# Designing a minibinder against nitrogen regulatory protein P-II

The binder covers a mixed surface on bacterial nitrogen regulatory protein P-II, where short helical stretches, strands and loops place charged side chains beside nonpolar ones. It is a 78-residue minibinder that meets this surface mainly through its second helix, its fifth strand and its C-terminal tail.

Target sequence: MKYITAVFKPSRLDAVLDAVTAAGASGVTVTEVRGYGRQQGKTEVYRGAEYEVRLLPKVRIEVAVSDAIVEKIVDAITAAANTNKIGDGKIFVMDLEGVMRIRTGEKNEAALTS

Starting binder: MDLILMFEYGYYWLQLYDPDKDKYYPPKRFDSADDVIDYIIENGIRELDEDDKADLRYYFRVVKRDGGKIVVPSEDNF

Folding the sequences together gives this model.
């Protein structure tokens, strides 16, 4: 089992959600986040509220998947989030020790099936 | 040029910052996010495709909701 976290441009959210659903993902969580990317040839240190002006709004999705579909889900997110520009984001894939469906108490792979 | 986005006094604001010269230009006031987008295109400040326009509209919704400023760099190495 894998836990996938992806951060990308807000304009791509709908395309990514459609793509991962079509690729077999079940429940997906979405979070509004702020990203900090280092600008080429510039480093600025500000005090107080000016420090926040360097944060750019992004969206984060999180989804648990079986090992069988992890590559398909990563490919779906990559294709849907890509605008061929710097700042398109990143996908993080982590090992997932356990999953439980709260309603039924189903564990692990049984909790990831529809 | 970096784009500095604000919503204050019921208006949409764009301020340009040149990081190479370390120079802030005077902020300019607009009635809508789309007027800001049109200004950026018409004055050749940055090329914007439909995804860029959608992101800029989203950024203005965030500053309108939360206040403060959003800096949109010409290059974001996230």
């Amino acid at each position: 089992m894998k836990y996938i976290t992806a951060v990308f441009k807000p304009s791509r959210l709908d395309a990514v959600l459609d793509a991962v659903t079509a690729a077999g993902a079940s429940g997906v969580t979405v979070t509004e986040v702020r990203g900090y990317g280092r600008q080429q040839g510039k480093t600025e240190v500000y005090r107080g509220a000016e420090y926040e002006v360097r944060l750019l709004p992004k969206v984060r999705i999180e989804v648990a998947v079986s090992d069988a579909i992890v590559e398909k889900i990563v490919d779906a997110i990559t294709a849907a989030a890509n605008t061929n520009k710097i700042g398109d984001g990143k996908i993080f894939v982590m090992d997932l020790e356990g999953v439980m469906r709260i309603r039924t108490g189903e564990k692990n792979e049984a909790a990831l099936t529809s | 040029m970096d784009l500095i986005l604000m919503f204050e006094y019921g208006y949409y604001w764009l301020q340009l910052y040149d990081p190479d010269k370390d120079k802030y230009y005077p902020p300019k006031r607009f009635d809508s996010a789309d007027d800001v987008i049109d200004y950026i295109i018409e004055n050749g400040i940055r090329e914007l495709d439909e995804d860029d326009k959608a992101d800029l509209r989203y950024y203005f919704r965030v500053v309108k909701r939360d206040g403060g400023k959003i800096v949109v760099p010409s290059e974001d190495n996230f």

All structures and effects described here come from computer predictions of the interface, not from measurements. Each round mutates the current lead, meaning the best binder so far, and is judged against it.

## The helix face and the tail

What happens when the binder takes Ala54 to Arg, Tyr58 to Phe and Asp66 to Asn in its second helix? Tyr58 rests on target Pro10 and Pro57, while Ala54 and Asp66 only graze target Ser11 and Arg34, respectively. The combination is predicted to be strongly deleterious. No reliable binding arrangement emerges, perhaps because arginine crowds the target or the tyrosine hydroxyl is missed.

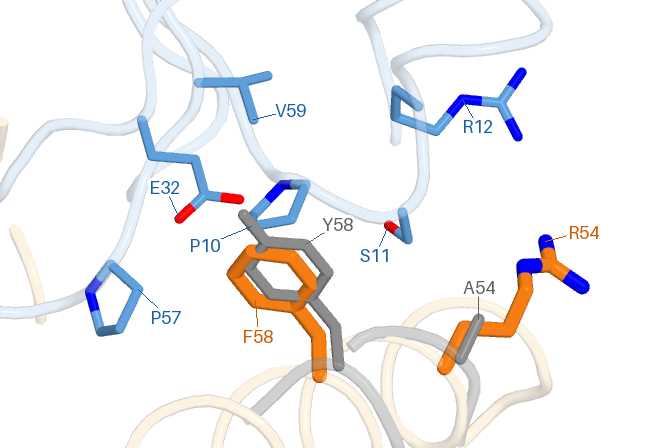
Tyr58 to Phe and Ala54 to Arg, with old side chains gray, new ones orange, and target residues including Pro10, Ser11 and Pro57 blue. Here and below, any dashes link polar atoms that lie close in one sampled model; some don't hold up in repeat predictions, and the text doesn't count them.

How do Tyr59 to Phe, Arg65 to Asn and Lys69 to Ile fare? On the helix, Tyr59 lies against target Leu56 and Pro57, and Arg65 forms a salt bridge with target Glu32. Loop residue Lys69 brushes target Glu52. This round is predicted to be damaging. Phe59 and Ile69 keep the old contacts, but Asn65 has no steady partner, a plausible cost. The binder also shifts, bringing its Tyr24 onto target Glu44 and breaking the bonds from its Asp76 to target Lys58 and Gly87.

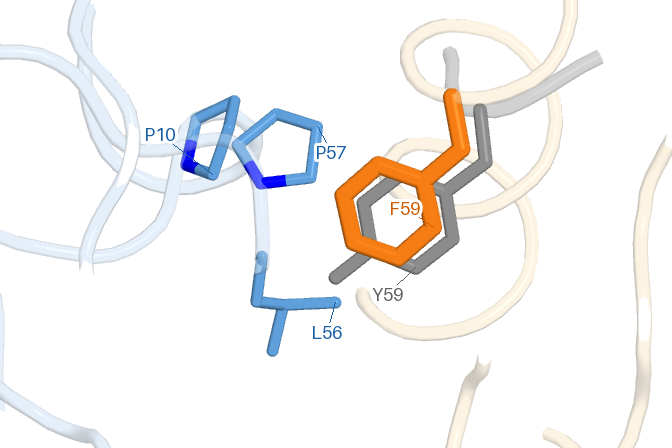
Tyr59 to Phe beside target Pro10, Leu56 and Pro57.

What about Tyr58 to Arg with Glu75 to Val? The tyrosine covers target Pro10 and Pro57, and Glu75, in the tail, lightly meets target Gln39, Gln40 and Ile86. The pair is predicted to be severely damaging, and the binder cannot be placed with confidence. A flexible, charged arginine may be a poor substitute for a ring lying against prolines.

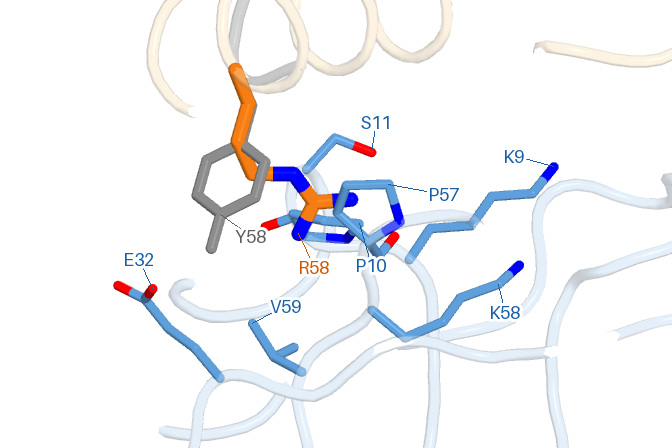
Tyr58 to Arg, overlaid on the earlier pose, near target Pro10, Glu32 and Pro57.

What follows from Arg65 to Asn, Pro73 to Ser and Asp76 to Leu? Arg65 pairs with target Glu32. In the tail, Pro73 leans on target Gln39, while Asp76 pairs with target Lys58 and shares a backbone hydrogen bond with target Gly87. A strongly deleterious effect is predicted, with no dependable complex. Removing charged partners from both helix and tail could explain it.

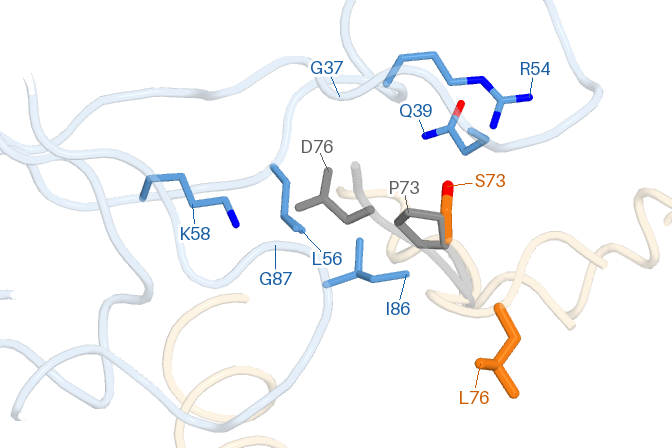
Asp76 to Leu and Pro73 to Ser, overlaid on the earlier pose, near target Gln39, Lys58 and Gly87.

## The fifth strand and surrounding contacts

How does the binder respond to Val72 to Leu and Glu75 to Asp? Val72, in the fifth strand, sits against target Leu56, and Glu75 skims target Gln39, Gln40 and Ile86. Together these conservative mutations are predicted to be highly damaging. The binder's position becomes uncertain, and since charge is unchanged, side-chain shape or reach probably matters.

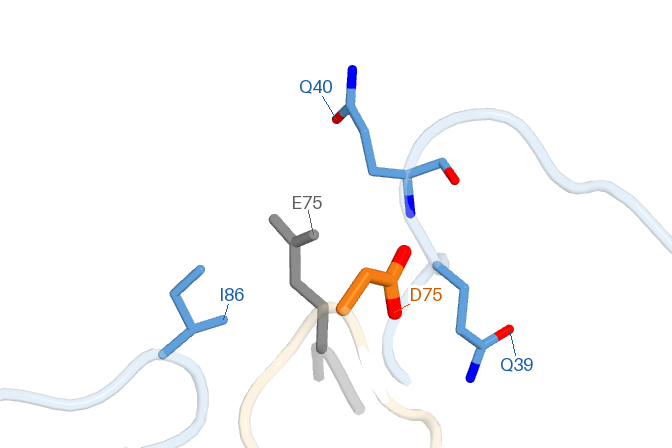
Glu75 to Asp, overlaid on the earlier pose, near target Gln39, Gln40 and Ile86.

What do Val62 to Gly, Arg65 to Leu and Val71 to Glu do? On the helix, Val62 grazes target Arg34 and Arg65 pairs with target Glu32. Strand residue Val71 makes glancing contact with target Val53, Arg54 and Leu56. The set is predicted to be strongly deleterious and yields no trustworthy placement. Glycine may loosen the helix, and leucine cannot keep the salt bridge.

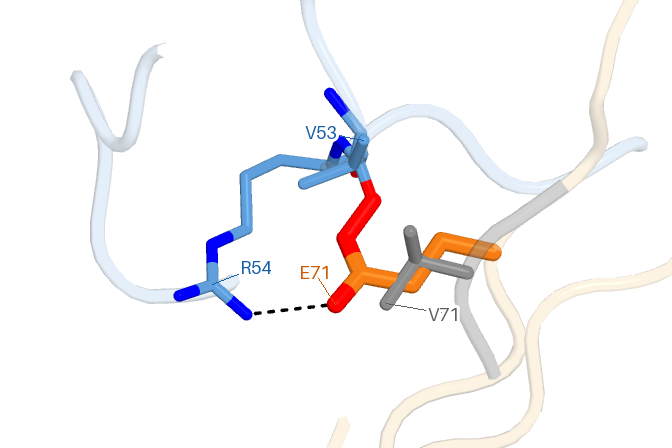
Val71 to Glu beside target Val53 and Arg54.

Where do Asp51 to Lys, Tyr58 to Ile and Lys69 to Tyr take the design? Helix residue Asp51 forms a salt bridge with target Arg12 and touches target Thr83. Tyr58 covers the target prolines, and Lys69 brushes target Glu52. This round is predicted to be severely damaging. The complex is left unresolved, with repulsion between the new lysine and target Arg12 one possible cause.

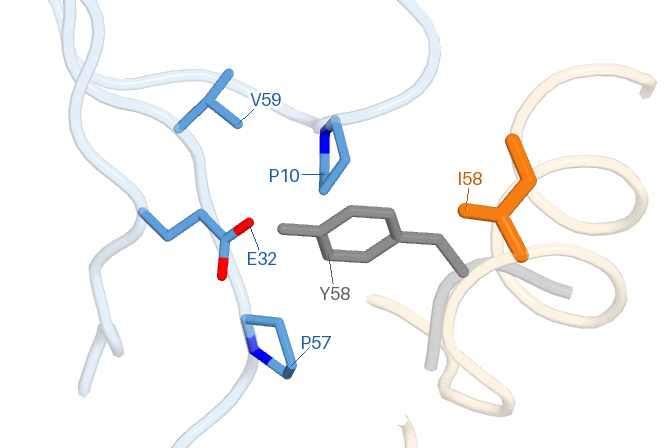
Tyr58 to Ile, overlaid on the earlier pose, near target Pro10, Glu32, Pro57 and Val59.

What is the effect of Val71 to Ala with Asn77 to Val? Val71 just reaches target Val53, Arg54 and Leu56, while Asn77 in the tail rests on target Ile86. The pair is predicted to be deleterious. Ala71 settles against target Val53, but Val77 finds no steady contact. Binder Phe78 leaves target Gly35 and Gly89, and binder Asp2 loses its salt bridge to target Arg54, suggesting a disturbance that spreads beyond the mutated sites.

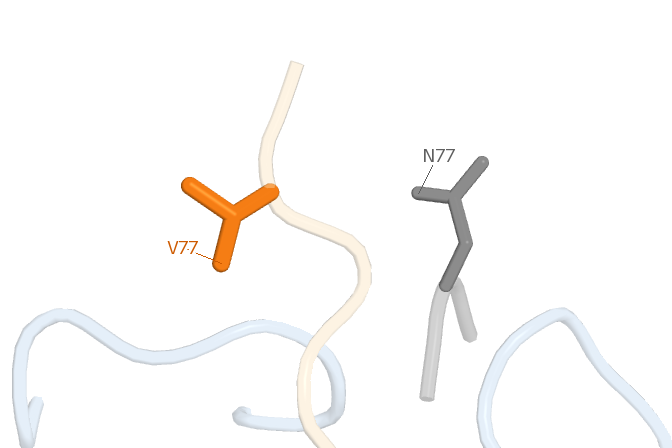
Asn77 to Val, with the old binder overlaid on the new pose and no target residue close enough to draw.

How do Pro19 to Tyr, Arg65 to His and Val72 to Ile compare with the current lead? Loop residue Pro19 touches target Lys42, Arg65 pairs with target Glu32, and Val72 meets target Leu56. They are predicted to be highly deleterious, giving no reliable arrangement. Histidine, shorter and mostly uncharged, probably replaces arginine poorly, although either other mutation could contribute.

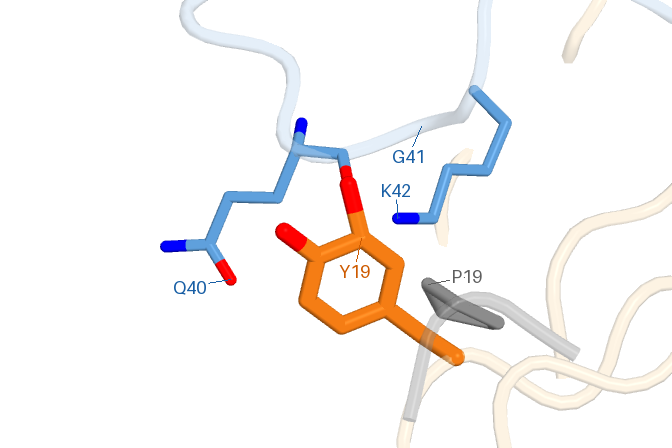
Pro19 to Tyr beside target Gln40, Gly41 and Lys42.

## Around target Ser11, Arg12 and Arg54

What comes of Asp51 to Ser and Pro73 to Ile? Asp51 pairs with target Arg12 and touches target Thr83, while Pro73 lies on target Gln39. The effect is predicted to be damaging. Ser51 hydrogen-bonds to target Ser11 instead, and Ile73 keeps the proline's contact. As the binder shifts, its Tyr24 meets target Glu44, but its Asp2 and Asp76 lose their salt bridges. The new contacts apparently do not repay the lost charge pairing.

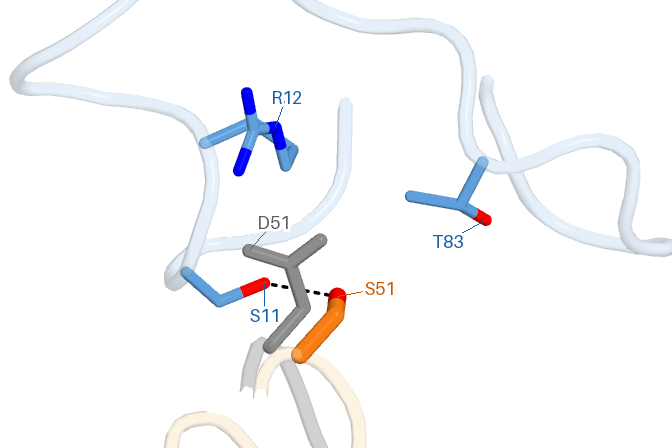
Asp51 to Ser beside target Ser11, Arg12 and Thr83.

What happens with Asp2 to Glu, Asp55 to Asn and Asn77 to Asp? Asp2, in the first strand, pairs with target Arg54. Helix residue Asp55 hydrogen-bonds to the side chain and backbone of target Ser11, and Asn77 rests on target Ile86. The combination is predicted to be beneficial and replaces the starting design as the current lead.

Those contacts all persist. Asp77 adds a backbone hydrogen bond with target Arg38, binder Asp51 gains a hydrogen bond to target Ser11, and binder Pro73 reaches target Leu56. These gains may outweigh binder Asp76 releasing its bonds to target Lys58 and Gly87, though no single mutation can be credited.

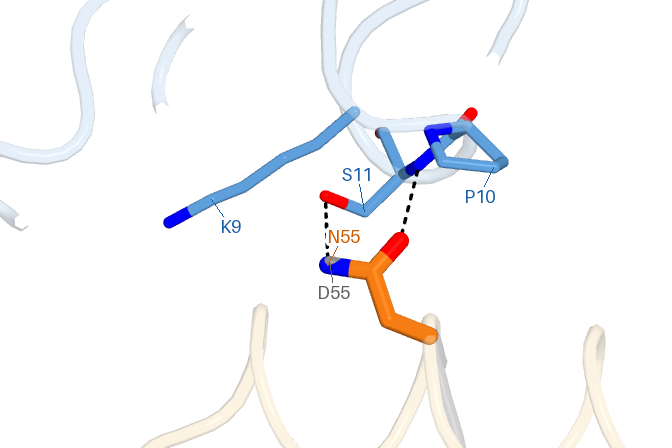
Asp55 to Asn beside target Lys9, Pro10 and Ser11.

How does this lead take Tyr58 to Lys, Val71 to Met and Asp77 to Ile? Tyr58 now hydrogen-bonds to target Glu32 as well as covering the prolines. Val71 lies on target Val53 and Arg54, with a backbone bond to the former, and Asp77 engages target Arg38 and Ile86. The mutations are predicted to be strongly damaging. No convincing complex forms, possibly because both the ring and a strand-favoring valine are gone.

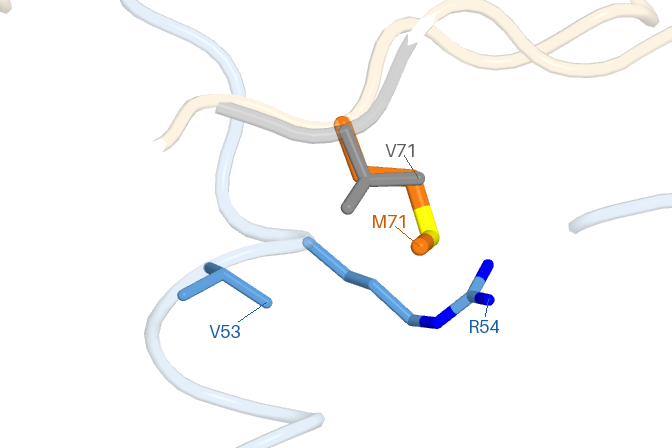
Val71 to Met, overlaid on the earlier pose, near target Val53 and Arg54.

What of Asn55 to Gln, Tyr58 to Lys and Val72 to Phe? Asn55 bonds to target Ser11, Tyr58 contacts target Pro10, Pro57 and Glu32, and Val72 touches target Leu56. A severely deleterious result is predicted, with the binder's placement in doubt. Lysine could in principle pair with target Glu32, but lost ring packing or added bulk at the other sites may count for more.

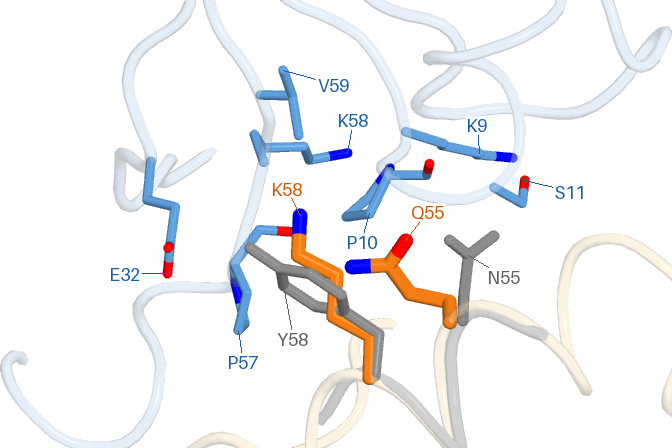
Asn55 to Gln and Tyr58 to Lys, overlaid on the earlier pose, near target Pro10, Ser11 and Glu32.

How do Tyr17 to Glu, Asp51 to Asn and Asp66 to Leu turn out? Tyr17, in the second strand, grazes target Arg54, as Asp66 does target Arg34. Asp51 contacts target Ser11 and Thr83 and pairs with target Arg12. This round is predicted to be deleterious. Glu17 gains a salt bridge to target Arg54, and Leu66 stays peripheral. Asn51 hydrogen-bonds to target Ser11 and Arg12 but lacks the charge, which may be the larger effect.

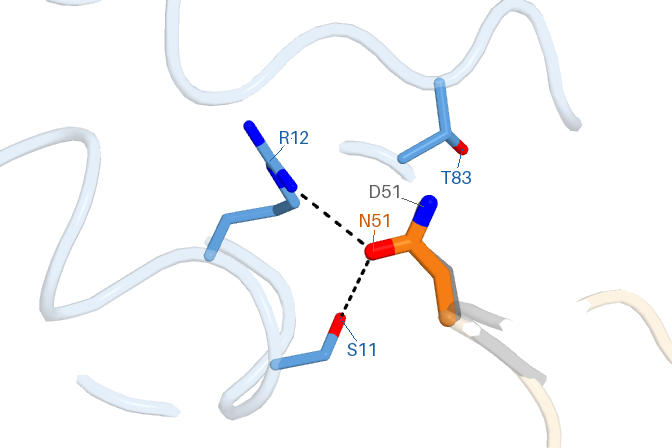
Asp51 to Asn beside target Ser11, Arg12 and Thr83.

## Around target Pro57 and the loops facing the tail

What do Ile70 to Tyr and Val71 to Trp do to the fifth strand? Ile70 sits on target Pro57, and Val71 lies along target Val53 and Arg54. The pair is predicted to be highly damaging, leaving no dependable fit. The large rings may prevent the close approach that backbone pairing needs.

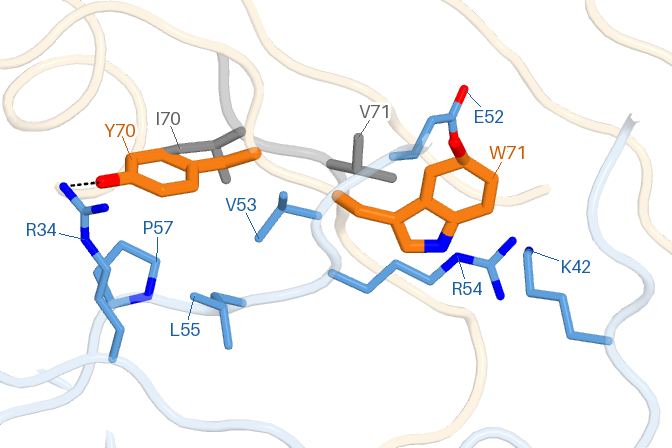
Val71 to Trp and Ile70 to Tyr near target Val53, Arg54 and Pro57.

What results from Asp51 to Glu, Tyr58 to Arg and Glu75 to Asp? Asp51 engages target Ser11, Arg12 and Thr83, Tyr58 meets the target prolines and Glu32, and Glu75 now rests on target Gln40 and Ile86. The set is predicted to be strongly deleterious. Without a reliable structure, the lost ring and the altered reach of the acids all remain candidate causes.

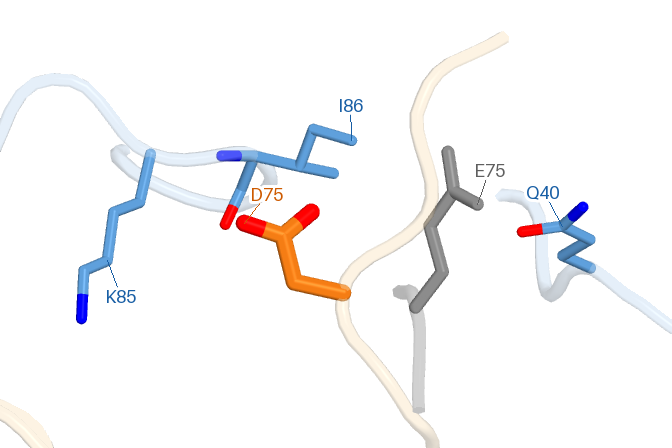
Glu75 to Asp, overlaid on the earlier pose, near target Gln40, Lys85 and Ile86.

How do Glu2 to Gln and Asp76 to Gln affect the interface? Glu2 pairs with target Arg54, while Asp76 hydrogen-bonds to the backbone of target Gly37 and touches target Gln39 and Leu56. Neutralizing both is predicted to be damaging. Gln2 merely brushes target Gly41, whereas Gln76 bonds to the backbones of target Gly35 and Gly87. Binder Val71 and Phe78 lose contact with target Arg54 and Gly37, respectively. The missing salt bridge is a likely contributor.

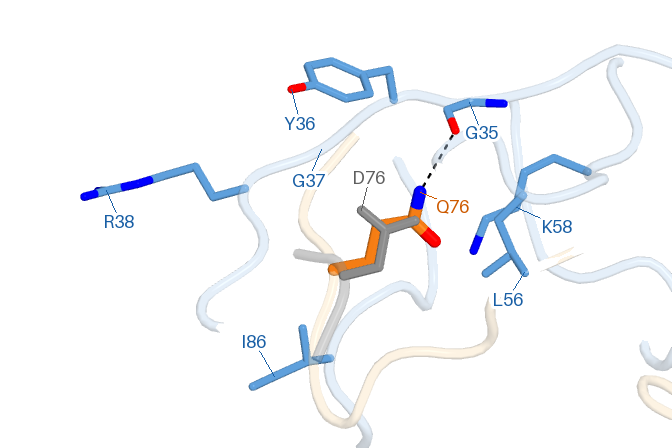
Asp76 to Gln near target Gly35, Gly37, Leu56 and Lys58.

What about Tyr24 to His, Tyr58 to Trp and Asp76 to Glu? Tyr24, in the third strand, has no steady partner. Tyr58 contacts target Pro10, Pro57 and Glu32, and Asp76 meets target Gly37, Gln39 and Leu56. These mutations are predicted to be advantageous, and all pass into the current lead.

Trp58 lies against target Pro10, Glu32 and Val59. Glu76 keeps the hydrogen bond to target Gly37 while restoring the salt bridge to target Lys58 and the backbone bond to target Gly87. Binder Phe78 also gains contact with target Lys58, binder Pro73 leaves target Leu56, and His24 makes no steady contact. A broader ring and a longer acid may both help, but their effects are not separated.

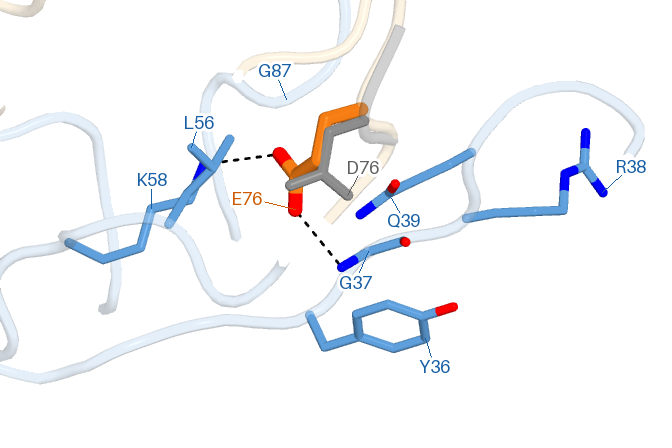
Asp76 to Glu near target Gly37, Leu56, Lys58 and Gly87.

What happens with Tyr9 to Asn and Ser74 to Lys? Both sit in binder loops without a steady hold on the target. The pair is predicted to be beneficial and is carried forward. Neither new residue makes a lasting contact, so direct contacts do not explain the gain.

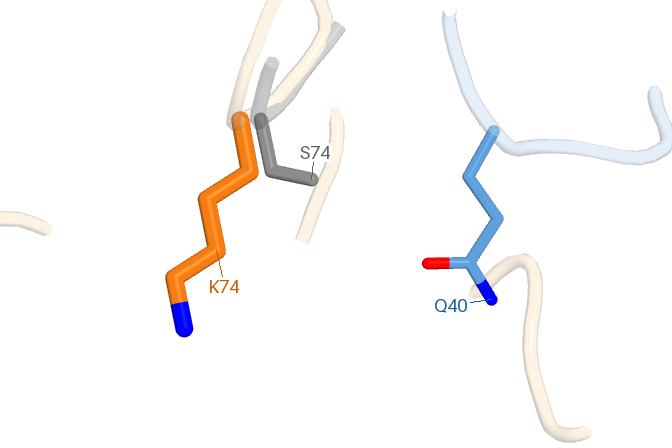
Ser74 to Lys near target Gln40.

## The whole interface

The best design overall is: MELILMFENGYYWLQLYDPDKDKHYPPKRFDSADDVIDYIIENGIRELDEDDKANLRWYFRVVKRDGGKIVVPKEEDF

It carries Asp2 to Glu, Tyr9 to Asn, Tyr24 to His, Asp55 to Asn, Tyr58 to Trp, Ser74 to Lys, Asp76 to Glu and Asn77 to Asp. Together they are predicted to be strongly advantageous over the start, and the interface is modelled with confidence.

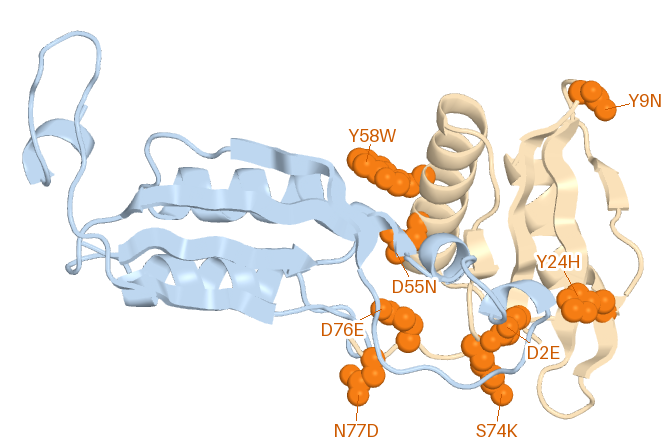
The final complex, with the target pale blue, the binder pale orange and side chains that differ from the start as orange spheres.

Because mutations always come in groups here, the preferences at individual positions are inferences. In and just before the helix, the predictions favor acids facing basic residues: binder Asp51 at target Arg12, and binder Asp49 and Asp52 at target Lys85. Binder Asn55 supplies a short hydrogen-bonding side chain for target Ser11, and binder Arg61 and Arg65 answer target Glu32. Binder position 58 appears to suit a large ring with a polar group, tryptophan or tyrosine, against target Pro10, while binder Tyr59 covers target Leu56 and Pro57.

In the strands, the predictions favor an acid at binder position 2 for target Arg54, and compact branched residues, with binder Ile70 on target Pro57 and binder Val71 paired with the backbone of target Val53. In the tail they favor acidic Glu76 and Asp77, which in the final design form salt bridges with target Lys58 and Arg38, followed by aromatic Phe78 against target Val7, Gly35 and Lys58.

The predictions disfavor combinations that replace binder Asp51, Arg65, Val71, Val72, Pro73 or Glu75, put a charged or aliphatic residue at binder position 58, or make binder position 76 or 77 nonpolar. Side-chain length deserves as much attention as charge, since even conservative swaps appear in both advantageous and severely damaging rounds.